# Designing a minibinder for a cyanobacterial MpsC domain

A tyrosine, with its broad aromatic ring, was the landmark of this site on the Na+-translocating membrane potential-generating system MpsC domain-containing protein from Cyanobacteriota. A 74-residue minibinder lay against it with two helices. All structures and binding effects described here were computed, not measured.

Target sequence: MEIPKPTKGQLERNLSQRIQGLYRSYLESQPAEVACQIFDNKIAIVLDNFMTRPVQLLAEQGKRELAQQVRFNLNKALEPQLKALIEEVVGVPVIDWLSDAKLESGHIGTIAILAATPELGQEASTTAVKSEKAIADGDE

Starting binder: NSSLERELAELEYMIEQLDQLIEPIRRELEQEREENGDGSPDVSVLEQVIEALESIKDRVERFRAEVEARIAAQ

Each candidate was built on the baseline, the best design up to that point, and compared with it.

## 1. Positions 6, 49 and 63

The first candidate changed R to Y at position 6, V to H at 49 and F to H at 63. Binder R6 had touched target A84 and formed a salt bridge with E87, V49 had met target L57 and L58, and F63 had rested on target S25 and Y26. Predicted binding was far weaker. No reliable pose emerged, though a lost charge pair and a polar ring among leucines were plausible costs.

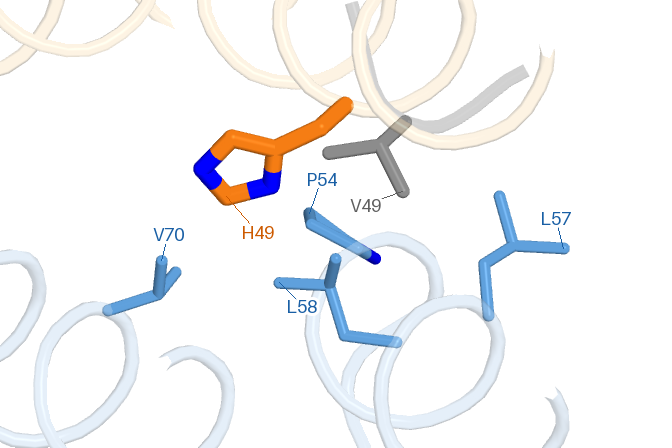
V to H at position 49 near target L57 and L58, with the old side chain gray, the new one orange and target residues blue. Only one of the repeated predictions is pictured each time, with dashes for its possible hydrogen bonds; the text follows the consensus of the predictions, so the two can differ.

## 2. Positions 42, 48 and 63

Next came D to T at position 42, Q to A at 48 and F to L at 63. Binder D42 had paired with target K63, Q48 had touched target L57, and F63 had met target S25 and Y26. The candidate came out far behind the baseline in the prediction. Its placement was uncertain, and the missing charge could not be separated from the two smaller side chains.

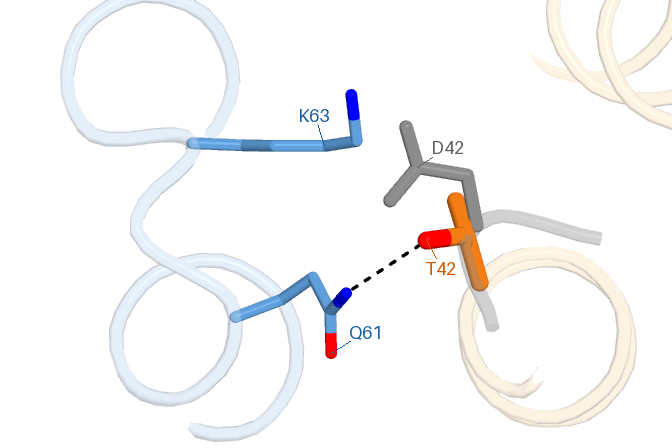
D to T at position 42, with target Q61 and K63.

## 3. Position 48

A lone substitution, Q to N at position 48, shortened the side chain lying against target L57. It made the modelled interaction much weaker. Asparagine kept the amide but only grazed L57, suggesting that reach mattered, although this small contact change hardly explained so large a drop.

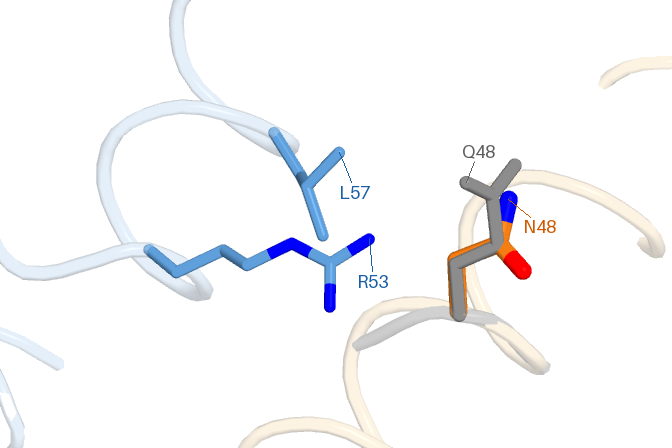
Q to N at position 48, with target R53 and L57.

## 4. Positions 10, 13 and 56

This candidate combined E to A at position 10, Y to F at 13 and I to F at 56. The original residues had touched target P80 and Q81, A77 and P80, and L27 and P54, respectively. The combination was predicted to disfavor binding.

Binder F13 kept its partners, and F56 added target E28, T52 and L74. Binder Q48 gained a hydrogen bond to target R53, and V60 reached target Y26. However, position 10 lost target Q81 and F63 lost target S25. The contacts did not clearly explain the decline.

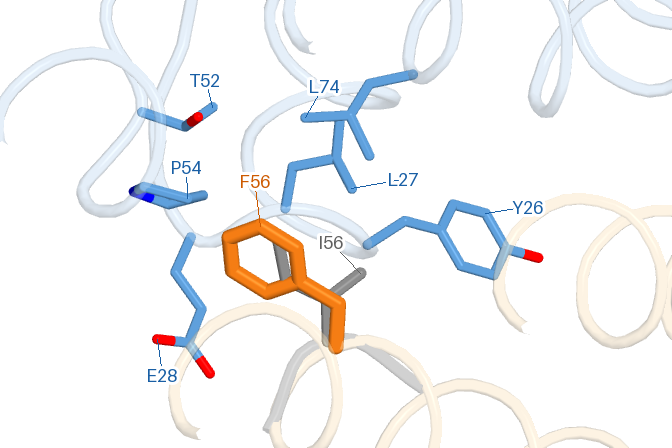
I to F at position 56, with target L27, E28, T52, P54 and L74.

## 5. Positions 6, 49 and 63

Here the substitutions were R to K at position 6, V to D at 49 and F to L at 63, replacing the partners of target A84 and E87, L57 and L58, and S25 and Y26. Per the model, they probably impaired recognition severely. No dependable pose was found. Lysine preserved the positive charge, but a carboxylate against two leucines was likely a poor match.

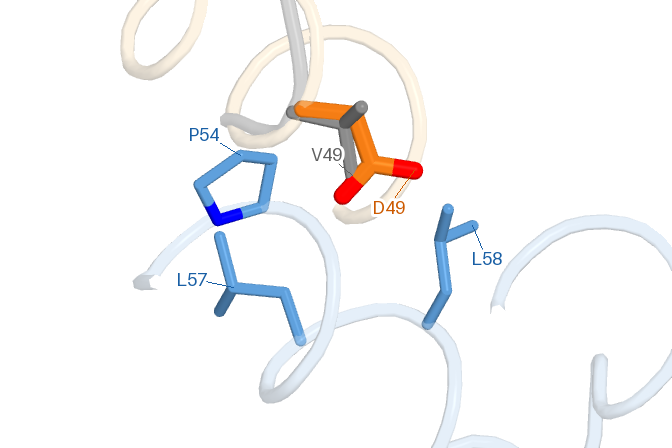
V to D at position 49, laid onto the earlier design's pose, with target P54, L57 and L58.

## 6. Positions 10, 42 and 48

The changes were E to Q at position 10, D to E at 42 and Q to S at 48, whose original side chains had met target P80 and Q81, K63, and L57. Expected binding was weaker than the baseline's. Binder Q10 retained only P80, S48 scarcely reached L57, and E42 had no lasting contact. Keeping the negative charge had not preserved the salt bridge, perhaps because length mattered too.

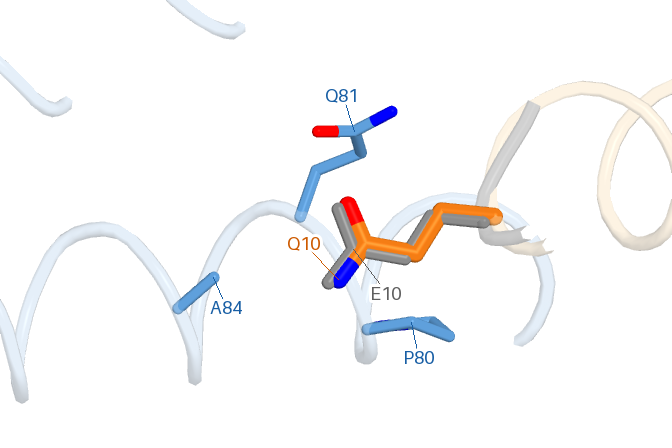
E to Q at position 10, with target P80, Q81 and A84.

## 7. Positions 6, 10 and 55

This candidate carried R to I at position 6, E to T at 10 and S to R at 55. Binder R6 had engaged target A84 and E87, E10 had touched target P80 and Q81, and S55 had hydrogen-bonded to target E28. The prediction placed it far behind. Binder T10 kept both neighbors and R55 formed a salt bridge with target E28, but I6 lost its hold on the target, making arginine's removal the likeliest cost.

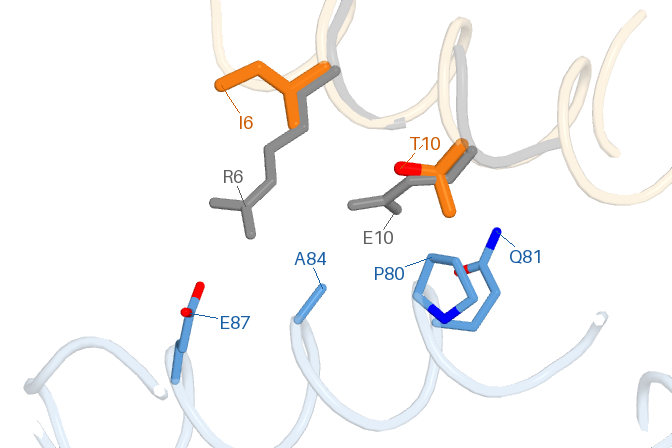
E to T at position 10 and R to I at 6, with target P80, Q81, A84 and E87.

## 8. Positions 6, 13 and 63

The substitutions were R to A at position 6, Y to A at 13 and F to M at 63. The old residues had covered target A84 and E87, A77 and P80, and S25 and Y26. The computed interaction became much weaker, with no trustworthy pose. Removing a charge and two rings together may have left too little to hold the helices against the target.

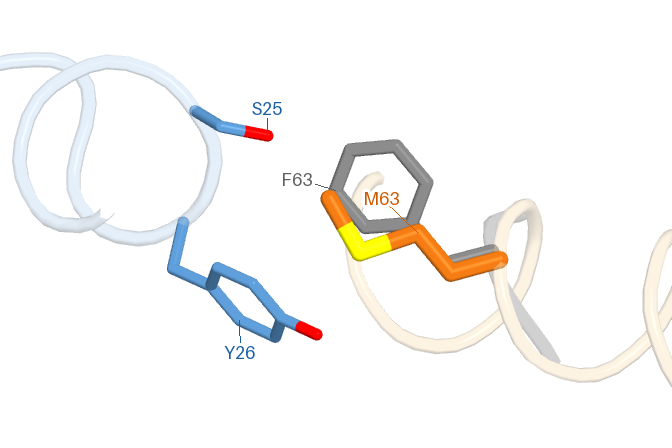
F to M at position 63, with target S25 and Y26.

## 9. Positions 6, 49 and 53

Next were R to F at position 6, V to A at 49 and L to F at 53. Binder R6 had met target A84 and E87, V49 target L57 and L58, and L53 target P54 and L74. The set strongly disfavored predicted binding and gave no settled pose. Besides losing the salt bridge, it may have left a gap at 49 and crowding at 53.

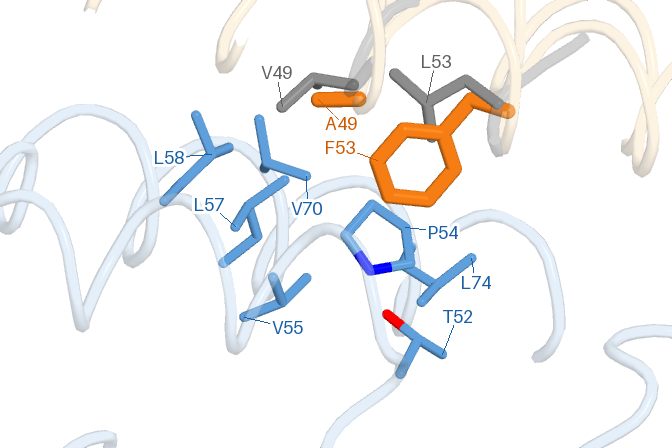
L to F at position 53 and V to A at 49, with target P54, L57, L58 and L74.

## 10. Position 24

The single substitution P to F at position 24 replaced a proline in the first helix that had no stable target contact. Per the model, it probably enhanced recognition, and it became the baseline. Binder F24 and its neighbor I25 now both lay against target L66. Proline cannot donate a backbone hydrogen bond, so its removal may have regularized the helix, apart from anything the ring added.

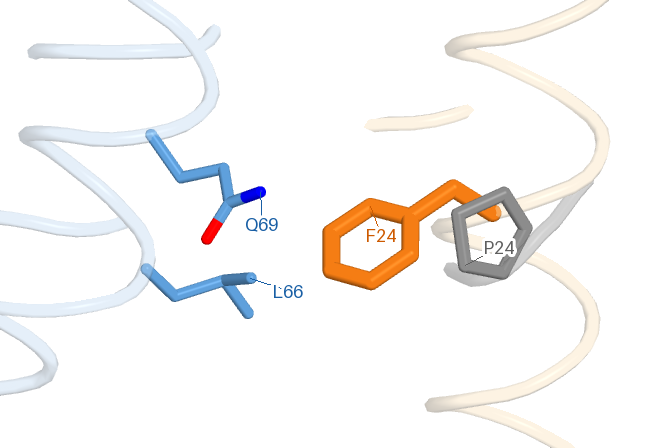
P to F at position 24, with target L66 and Q69.

## 11. Positions 14, 21 and 63

With F24 carried forward, this candidate changed M to I at position 14, L to F at 21 and F to M at 63. Binder M14 had touched target Y26, A77 and L78, L21 had met target V70, N73 and L74, and F63 had covered target S25 and Y26. Expected binding was far weaker, and the pose was unresolved. All three positions stayed hydrophobic, suggesting that shape mattered as well.

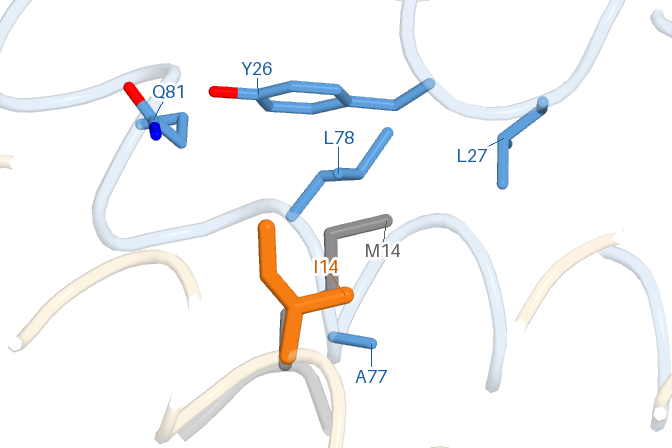
M to I at position 14, with target Y26, A77 and L78.

## 12. Position 24

The substitution F to S at position 24 removed the ring resting on target L66. It came out about level in the prediction, and the baseline kept F24. Serine made no persistent target contact, so the earlier gain probably owed more to losing proline than to adding phenylalanine.

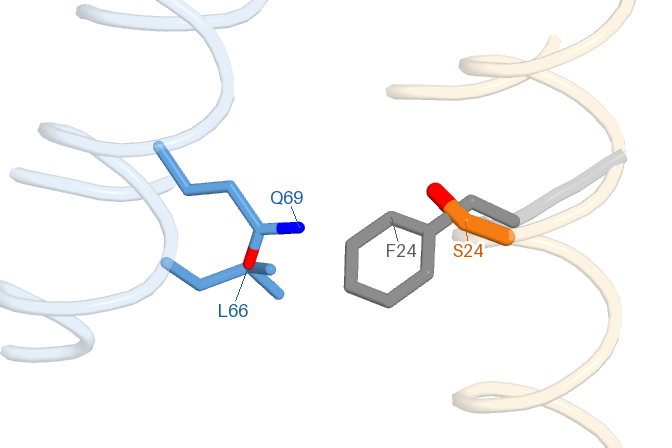
F to S at position 24, with target L66 and Q69.

## 13. Positions 11, 56 and 63

This candidate joined L to V at position 11, I to Y at 56 and F to H at 63. Binder L11 had touched target Y26, I56 target L27 and P54, and F63 target S25 and Y26. Together they made the modelled interaction stronger, and all three entered the baseline.

Binder V11 only brushed target Y26 and Q81. Binder Y56 kept its predecessor's partners, added target E28 and L74, and hydrogen-bonded to the L27 backbone. Binder H63 stayed on Y26 and hydrogen-bonded to S25. Elsewhere, binder Q48 bonded to target R53 and V60 met Y26, as in candidate 4.

Rings bearing polar groups plausibly suited this partly polar surface. No substitution was isolated, however, and H63 had also appeared in candidate 1, with different companions and a much poorer prediction.

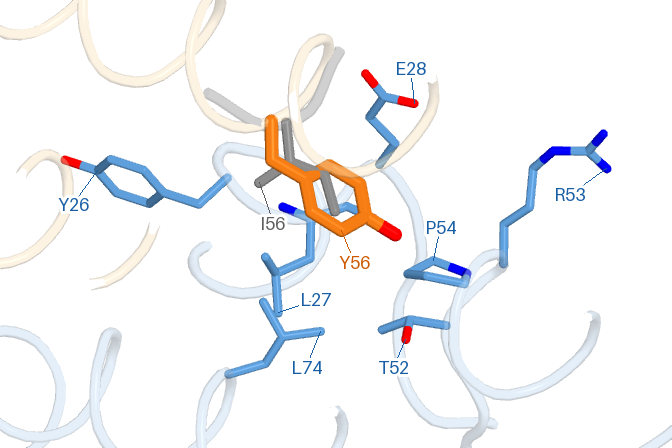
I to Y at position 56, with target L27, E28, P54 and L74.

## 14. Positions 10, 52 and 55

The changes were E to A at position 10, A to H at 52 and S to R at 55. The old residues had met target P80 and Q81, R53 and P54, and E28. Their combined influence on predicted binding was about neutral, and none was kept.

Binder A10 and H52 retained those partners, R55 formed a salt bridge with target E28, and V45 reached target L58. Binder R6 lost target A84, while Q48 lost target R53 and L57. Gains and losses may have cancelled.

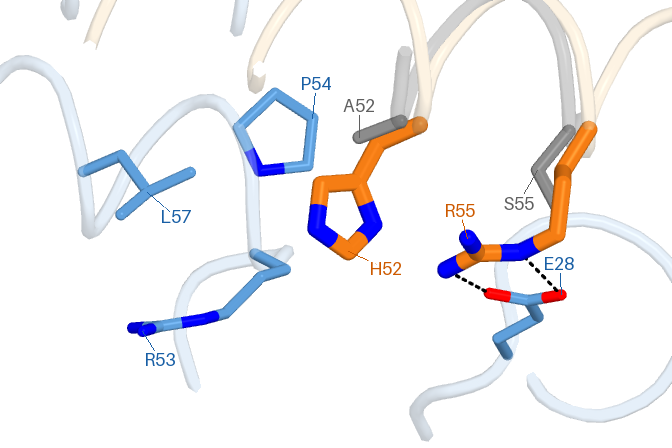
A to H at position 52 and S to R at 55, with target E28, R53 and P54.

## 15. Positions 17, 21 and 52

Here came Q to D at position 17, L to A at 21 and A to H at 52. The originals had touched target A77; V70, N73 and L74; and R53 and P54. Per the model, recognition was probably greatly impaired.

Binder D17 and H52 held their contacts, but A21 kept only N73. Binder I25 reached V70, while R6 lost target A84 and E87, and E10 lost target Q81. Since H52 had been tolerated in candidate 14, the lost leucine or the new acid seemed more likely responsible.

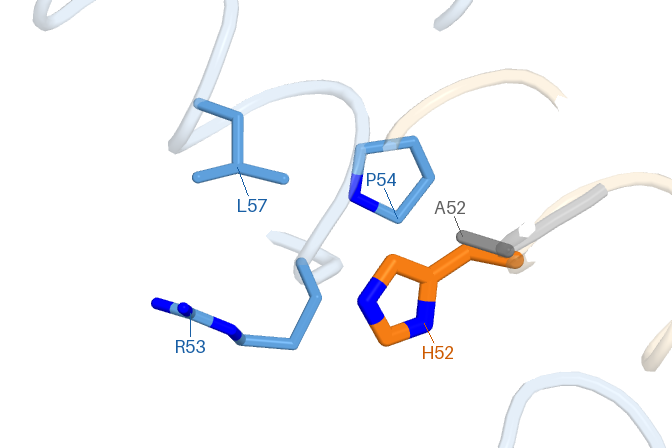
A to H at position 52, with target R53, P54 and L57.

## 16. Positions 14, 41 and 60

This candidate changed M to V at position 14, P to I at 41 and V to I at 60. Binder M14 had met target Y26, A77 and L78, P41 had grazed target Q61, and V60 had touched Y26. Expected binding was weaker, so the baseline stood.

The new residues kept the same partners, but binder E10 lost target P80, Q48 its bond to target R53, and L53 target L74. Altered side-chain shapes may have shifted the helices.

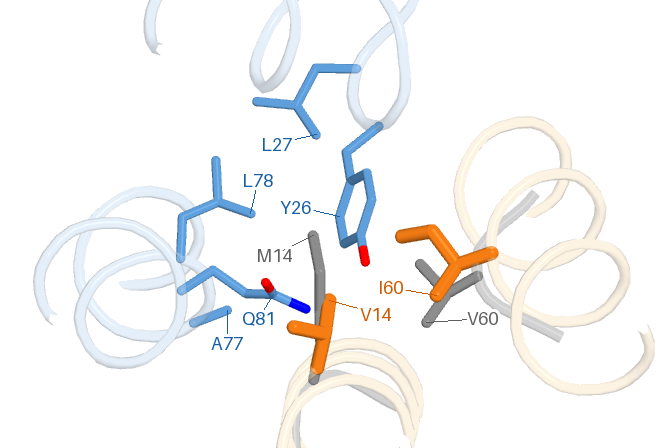
M to V at position 14 and V to I at 60, with target Y26, A77 and L78.

## What the predictions favored

Candidate 13 was the best overall, with a confidently modelled interface and far better predicted binding than the start. It carried V11, F24, Y56 and H63.

Final binder: NSSLERELAEVEYMIEQLDQLIEFIRRELEQEREENGDGSPDVSVLEQVIEALESYKDRVERHRAEVEARIAAQ

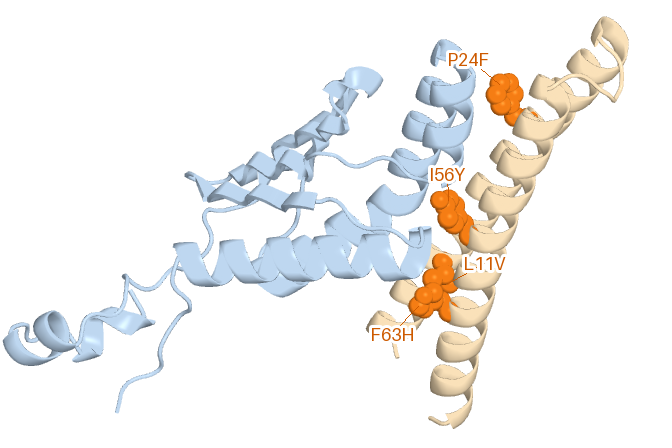
The whole final complex, with the target pale blue, the binder pale orange and side chains differing from the start as orange spheres.

The predictions favored a hydrophobic center: binder M14 against target Y26, A77 and L78, L21 against target V70 and L74, and V49 and L53 over target P54, L57, L58 and L74. Beside it, binder Y56 and H63 combined ring packing with hydrogen bonds to target L27 and S25.

At the edges, the favored design paired binder R6 with target E87, D42 with target K63 and R59 with target E28, and kept the full-length Q48. Binder positions 10, 52 and 55 appeared more forgiving, and position 24 accepted either phenylalanine or serine.

The clearest things to avoid were proline at binder position 24 and asparagine at 48. The predictions also discouraged replacing R6, resizing the central hydrophobic residues or putting polar groups at 49, though those lessons came only from combined substitutions.